# Substitutions in a minibinder against a Chitinophaga polyketide cyclase/dehydrase and lipid transport protein

Target, the Chitinophaga polyketide cyclase/dehydrase and lipid transport protein: MRSCLLTLICTITLTATLFAQSSPDVAGVKFGVLSEGIRVTYRVTPDALERNWLDTGNRKIDSSVVKLSAAQWQRSRFVIDSIPSLLLTAGATTHSWGCLSCRDQPVILVEVAFTDKRRVMSYRIDSDTSRIPEVIRRYVSNVENAVTQLINDSNKKK

Starting minibinder, 91 residues: GEEDLDEMLGRALTKSELIRVMKRILRRLRGFPRIAGDVIDRIMKLLPKRNRRLIRENKDKLKEALEEEREKYGVDKEVVERFIRAVEEVD

This is the structural model for those sequences.
């Protein structure tokens, strides 16, 4: 009988958490800048921003992890909670928008990792966003801005 | 094709190769005005001492080249200014 209050509190907390999640359950989003010789990724999870620089063979040559404060997570949670449905389409194939064979311009990577760890949706998006659906263009711009703010916060501590 | 950027950044460069590499980096970043600063900072950290010295010796030529490339490709002014600052501050 005395566990009823604790159960209610846990239930309310779990409900609020589930209400805030988008469906399906997403563990994190990776935003990347891919170009010849420049392969940099930023993975946003509720706990951290993971920054990785990769060589041509996709091996890590520099990396760092920045823990997120509660305030930083609240500002950045849209990256996970508000993913456009176009980026949640079922299937195992890589999706792309724009002219990715245009070698002179960089490619944006968006990679959605689901909580079941075996499912990753990977999207390659031309950085010339004029040919990209507006909802995708807006999301990618907002993600870049959020990642930049997290990086700037981290740089101020140094 | 051209030699990979990561290979060029890791070896000793001539003056003309340095200018060409810096122009390539600017072009590669032209679509990312907000994140470019982080990428530029990482590139400068990874350069060998010999290449950093070459940058210090050629600051004026590099700044001129970066501005020419900005105009040619329509790169955001903030990206170019951030790159020029990194060139001036290289140790």
């Amino acid at each position: 009988m005395r566990s009823c209050l604790l159960t209610l509190i846990c239930t309310i907390t779990l409900t609020a958490t589930l209400f805030a999640q988008s469906s399906p359950d997403v563990a994190g989003v990776k935003f990347g800048v891919l170009s010849e010789g420049i392969r940099v990724t930023y993975r946003v999870t509720p706990d951290a921003l993971e920054r990785n620089w990769l060589d041509t063979g996709n091996r890590k040559i520099d990396s760092s992890v920045v823990k997120l404060s509660a305030a930083q997570w609240q500002r950045s949670r849209f990256v996970i909670d508000s993913i456009p449905s176009l980026l949640l389409t079922a299937g195992a194939t890589t999706h792309s928008w724009g002219c990715l064979s245009c070698r002179d311009q960089p490619v944006i990577l968006v990679e959605v990792a689901f909580t079941d760890k075996r499912r990753v949706m990977s999207y390659r998006i031309d950085s010339d966003t004029s040919r990209i659906p507006e909802v995708i263009r807006r999301y990618v711009s907002n993600v870049e801005n959020a990642v930049t703010q997290l990086i700037n916060d981290s740089n101020k501590k140094k | 094709g051209e030699e990979d950027l990561d290979e060029m950044l890791g070896r000793a460069l001539t003056k003309s190769e340095l200018i060409r590499v810096m122009k390539r980096i600017l072009r590669r970043l032209r679509g990312f005005p907000r994140i470019a600063g982080d990428v530029i900072d990482r590139i400068m950290k990874l350069l060998p001492k010999r290449n950093r010295r070459l940058i210090r010796e050629n600051k004026d030529k590099l700044k001129e080249a970066l501005e020419e490339e900005r105009e040619k490709y329509g790169v955001d002014k903030e990206v170019v200014e951030r790159f020029i600052r990194a060139v001036e501050e290289v140790d």

The target site combined a largely hydrophobic strand surface (Val33, Ile38, Val40, Tyr42, Trp53) with a helix bearing Glu144, Thr148 and Ile151. Target Glu36, Arg51, Asp62 and Asp104 supplied further charges. The binder engaged this site through its first three helices and the loop between helices 2 and 3.

Nothing was measured in a laboratory: all structures and effects were computed. Substitutions refer to the binder, and each trial was compared with the reference, the best design up to that point.

Trial 1. The predicted effect of p.Asp6Arg + p.Ile43Leu was positive, and the variant became the reference. In binder helix 1, Asp6 had hydrogen-bonded to target Thr56, whereas Arg6 only grazed target Ile61. In helix 3, Leu43 lay against target Trp53, as isoleucine had. A close approach between binder Asp4 and target Glu36 also disappeared, possibly easing repulsion, but neither substitution could be credited alone.

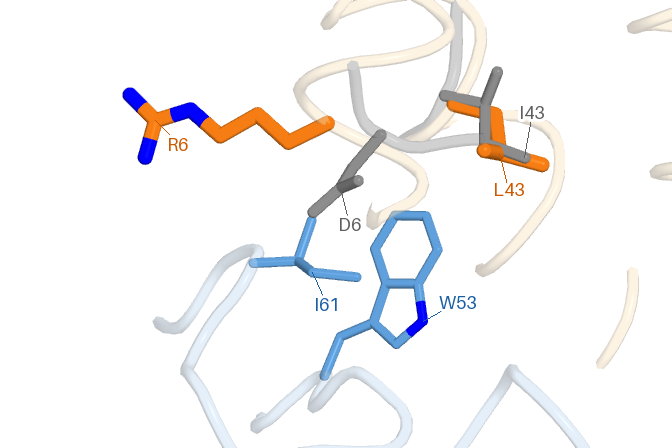
p.Asp6Arg + p.Ile43Leu with target Trp53 and Ile61, the old binder overlaid on the new pose (old side chains gray, new orange, target residues blue). Throughout, dashed lines are the polar contacts of just the one model drawn; the text goes by what most predictions agree on, which may be fewer bonds.

Trial 2. p.Leu5Ile scored above the reference and was kept. Leu5, in helix 1, had contacted target Ile38; isoleucine reached both Ile38 and the neighbouring Gly37, and binder Arg28 regained packing against target Ser35. Branching nearer the backbone may have fitted this edge of the site more closely while preserving hydrophobicity.

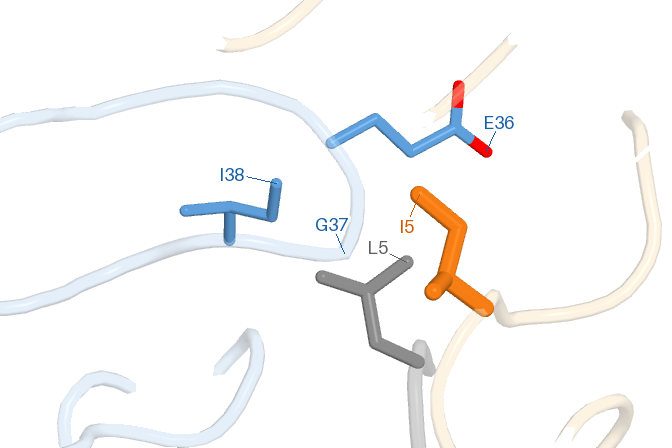
p.Leu5Ile with target Glu36, Gly37 and Ile38, the old binder overlaid on the new pose.

Trial 3. With p.Arg28Phe, computed binding went up, and the substitution was carried forward. Arg28, in helix 2, had formed salt bridges with target Glu36 and Asp104. Phenylalanine gave these up, kept the contacts with target Ser35 and Ile38, and added Val33, Leu34 and Val40. Binder Leu9 and Ile25 also met target Trp53. An aromatic ring probably suited this nonpolar strand surface better than a charged group did.

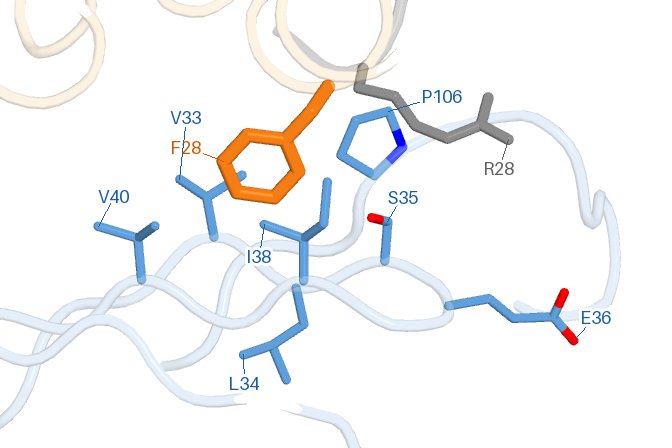
p.Arg28Phe with target Val33, Leu34, Ser35, Glu36, Ile38 and Val40.

Trial 4. p.Asp38Tyr scored far below the reference and was dropped. In helix 3, Asp38 had formed a salt bridge with target Arg51, hydrogen-bonded to target Tyr42 and contacted target Ile151. Tyrosine exchanged these for a hydrogen bond to target Asp62. The bulky, neutral ring apparently could not replace a compact carboxylate.

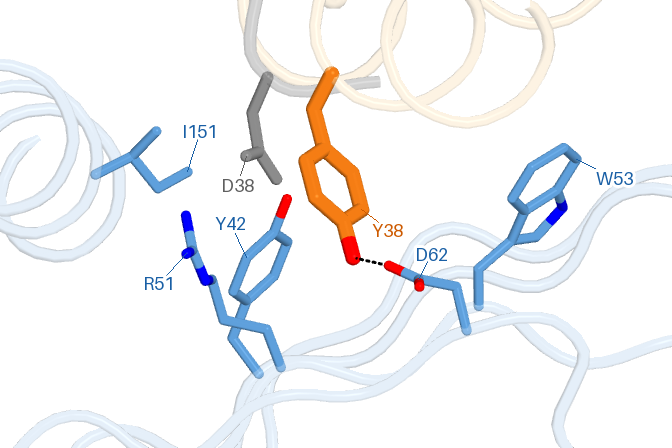
p.Asp38Tyr with target Tyr42, Arg51, Asp62 and Ile151.

Trial 5. For p.Arg42Gln, the predicted effect was strongly negative, so the reference stood. Arg42, in helix 3, had rested on target Trp53 and held target Asp62 through a salt bridge and a hydrogen bond to its backbone. Glutamine kept the Trp53 contact but lost Asp62. That pairing seemed to outweigh any repulsion between arginine and nearby target Arg51.

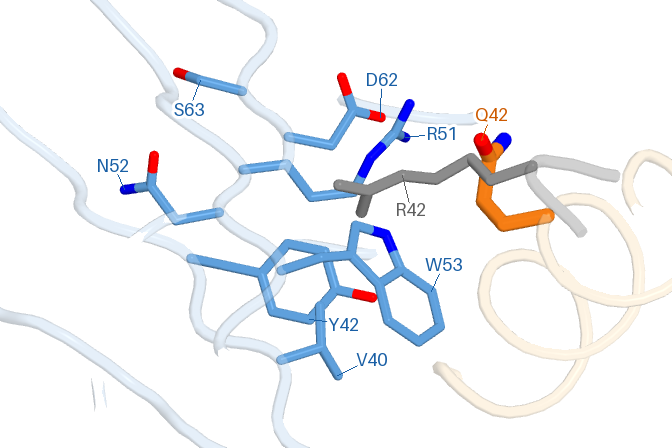
p.Arg42Gln with target Arg51, Trp53 and Asp62.

Trial 6. p.Arg30Tyr was expected to hurt binding greatly and was not kept. From the binder loop, Arg30 had hydrogen-bonded to the backbone of target Asp104 and contacted Gln105. Tyrosine lay against target Gln105 and Pro106 without that bond, suggesting that added packing did not compensate for losing a long, flexible hydrogen-bond donor.

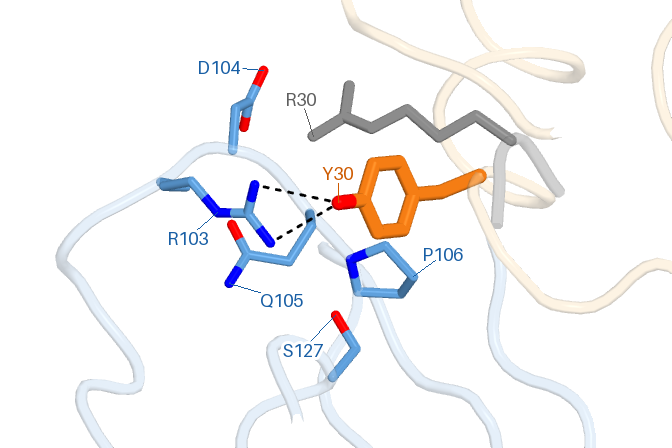
p.Arg30Tyr with target Asp104, Gln105 and Pro106.

Trial 7. After p.Leu46Gln + p.Tyr73Ile, computed binding went down sharply, and both were discarded. Leu46, in helix 3, had packed against target Trp53 and Asp62, while glutamine merely brushed Asp62. Position 73, in helix 4, had no consistent target contact with either side chain. Lost hydrophobic cover of Trp53 was a plausible cause, although an effect of Ile73 on the binder's fold could not be excluded.

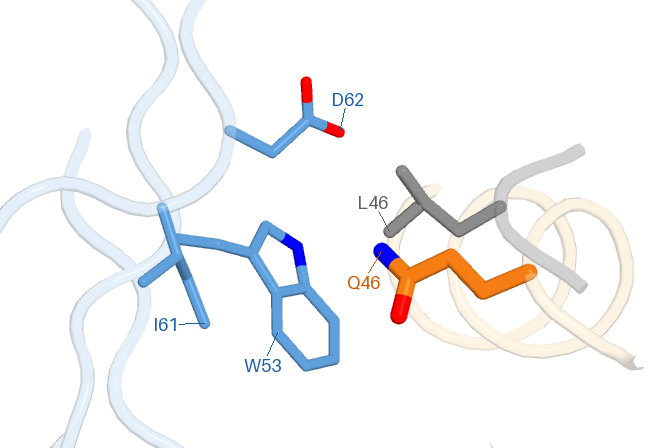
p.Leu46Gln with target Trp53, Ile61 and Asp62.

Trial 8. p.Arg6Tyr had a large negative predicted effect, and arginine was retained. In the reference, Arg6 in helix 1 contacted target Asp55 and Ile61, despite lying near the like charge of target Arg59. Tyrosine kept only Ile61. A flexible, positive side chain may have been better placed beside acidic Asp55, though no salt bridge was modelled.

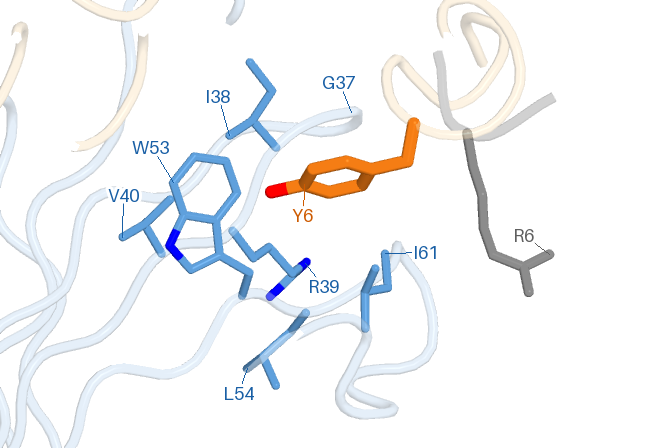
p.Arg6Tyr with target Ile38, Trp53 and Ile61, the old binder overlaid on the new pose.

Trial 9. p.Arg34Gly + p.Arg42Leu scored below the reference and was set aside. Binder loop residue Arg34 had gripped the target helix, with a salt bridge to Glu144 and hydrogen bonds to Ser141 and Asn145. Glycine preserved only the backbone hydrogen bond to target Thr148. Binder Leu42 contacted target Arg51, Trp53 and Asp62 but could form no salt bridge. Both substitutions removed a charge pair, and this trial alone could not separate their effects.

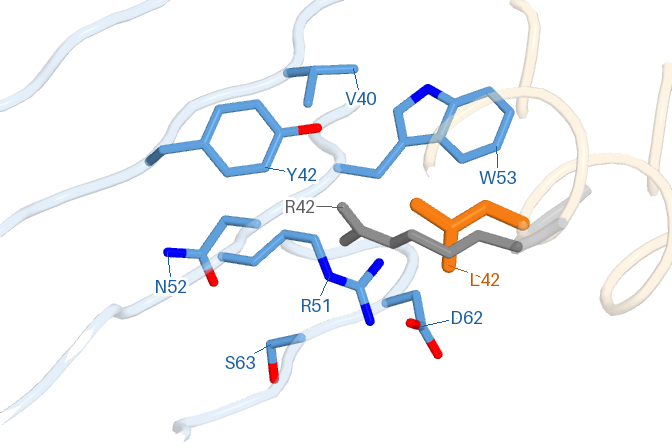
p.Arg42Leu with target Arg51, Trp53 and Asp62.

Trial 10. With p.Phe32Met, computed binding was essentially unchanged, and the reference was kept. In the binder loop, Phe32 had sat against target Val33, Pro106, Ile108 and Ser127. Methionine stayed on Val33 but otherwise shifted to target Gly32, Val40 and Tyr42. A flexible hydrophobic side chain appeared able to find comparable packing nearby.

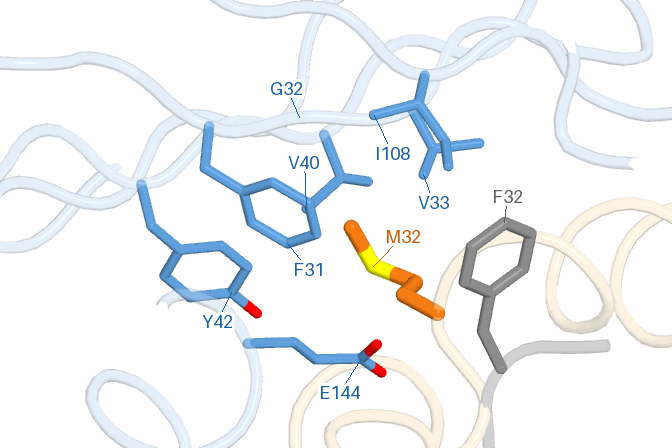
p.Phe32Met with target Gly32, Val33, Val40, Tyr42 and Ile108.

Trial 11. The predicted effect of p.Glu2Asp + p.Phe32Asp was strongly negative, and neither was adopted. Position 2, in helix 1, lost only a marginal contact with target Glu36. Binder Asp32 kept target Val33, lost the rest of the ring's packing and brought a negative charge near target Glu144. This made position 32 the likelier cause, although it was not isolated.

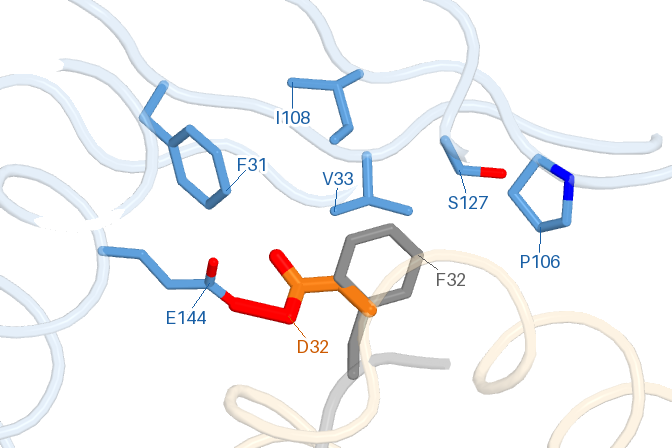
p.Phe32Asp with target Val33, Pro106, Ile108, Ser127 and Glu144.

Trial 12. p.Phe28Val scored far below the reference, which stayed in place. From helix 2, valine still touched target Ser35 and Ile38 but no longer reached Val33, Leu34 or Val40. Binder Leu9 and Ile25 also left target Trp53. Together with trial 3, this suggested that position 28 needed size as well as hydrophobicity.

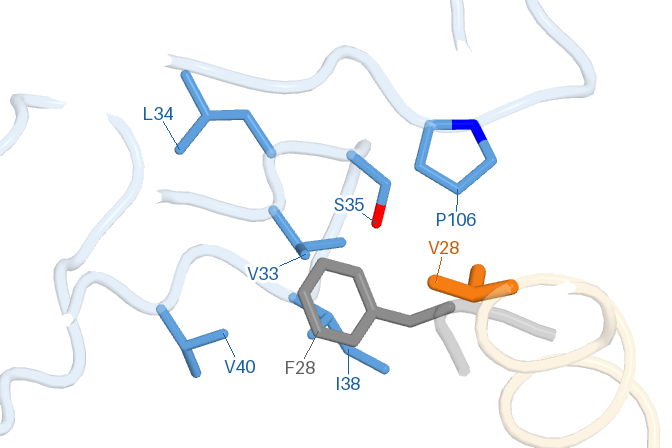
p.Phe28Val with target Val33, Leu34, Ser35, Ile38 and Val40.

Trial 13. p.Asp38Ser sent computed binding steeply down and was rejected. At this helix 3 position, serine only skimmed target Tyr42 and Ile151, losing the hydrogen bond to Tyr42 and the salt bridge to target Arg51. Since both a small and a large neutral side chain had fared poorly, aspartate's charge was probably important.

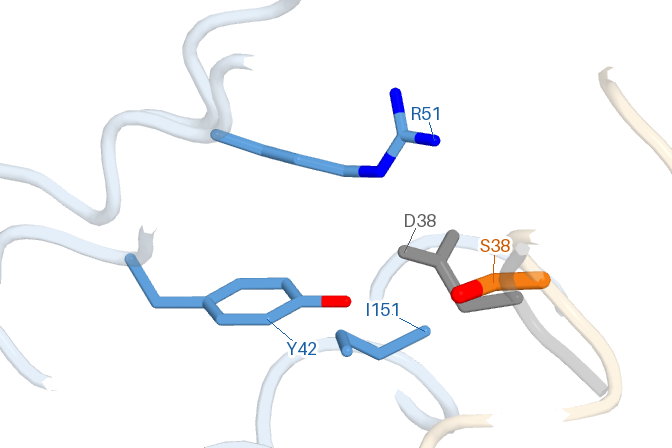
p.Asp38Ser with target Tyr42, Arg51 and Ile151.

Trial 14. p.Leu43Val was expected to hurt binding substantially, so leucine remained. Both side chains contacted target Trp53 from helix 3, and that contact did not explain the difference. Elsewhere, binder Leu9 lost target Trp53 and binder Arg6 lost target Asp55, so the shorter side chain may have altered how helix 1 was seated.

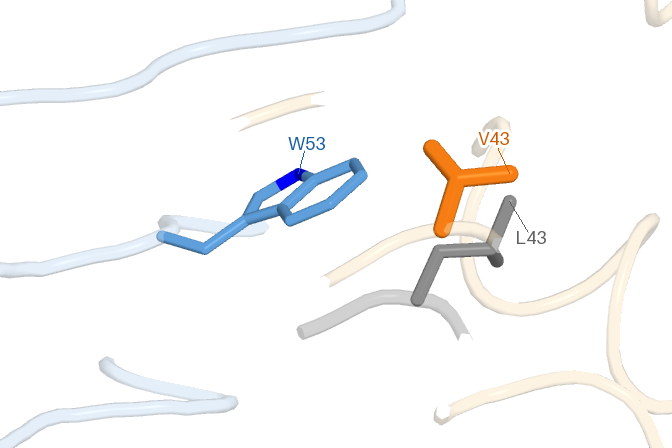
p.Leu43Val with target Trp53.

Trial 15. On its own, p.Arg42Leu scored far below the reference and was not retained. Leucine packed from helix 3 against target Trp53 and Asp62 but, like glutamine, lacked the salt bridge and hydrogen bond to Asp62, again pointing to the value of those interactions. The contacts did not explain why the decline had been smaller when p.Arg34Gly accompanied it.

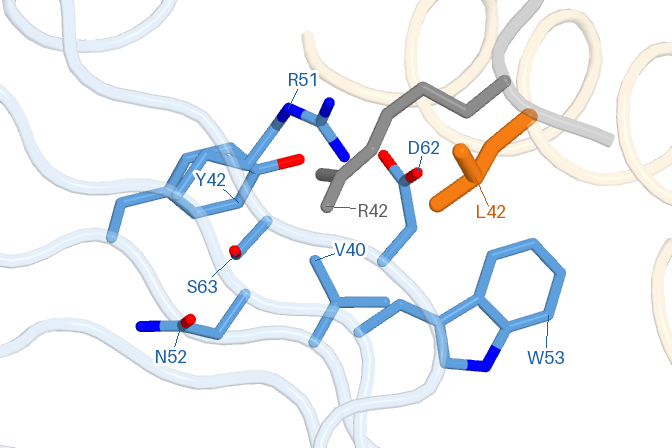
p.Arg42Leu with target Arg51, Trp53 and Asp62.

The best design overall came from trial 3, carried p.Leu5Ile + p.Asp6Arg + p.Arg28Phe + p.Ile43Leu, and scored far above the start, with a confidently predicted interface.

Final sequence: GEEDIREMLGRALTKSELIRVMKRILRFLRGFPRIAGDVIDRLMKLLPKRNRRLIRENKDKLKEALEEEREKYGVDKEVVERFIRAVEEVD

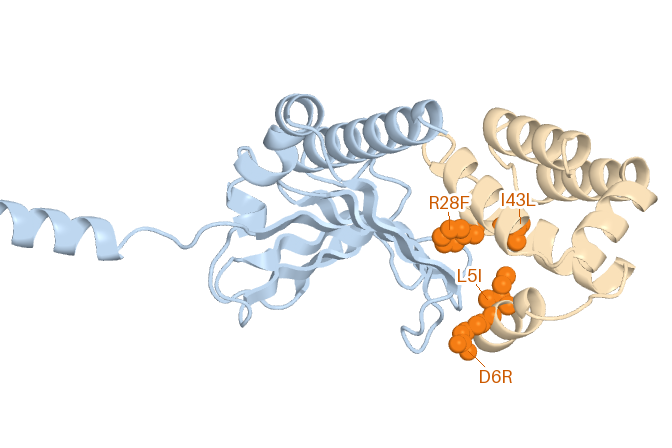
The whole final complex, with the target pale blue, the binder pale orange and side chains that differ from the start as orange spheres.

For this target, the predictions favored a hydrophobic centre bordered by specific polar contacts. Binder position 28 did best with a large aromatic side chain spanning target Val33, Ile38 and Val40, and position 32 accepted either phenylalanine or methionine. Isoleucine was preferred to leucine at position 5, while leucines at 43 and 46 covered target Trp53, although the evidence for 46 came from a paired substitution.

Around that centre, the predictions favored aspartate at binder position 38, facing target Arg51 and Tyr42, and arginines at 42, 30 and 6, facing target Asp62, the Asp104 backbone and Asp55, respectively. Binder Arg34 engaged the target helix, but its side chain was not shown to be necessary. The predictions argued against shrinking binder position 28 or 43 to valine, neutralizing 38 or 42, and placing tyrosine at 6 or 30, and less certainly against an acid at 32 or a polar side chain at 46.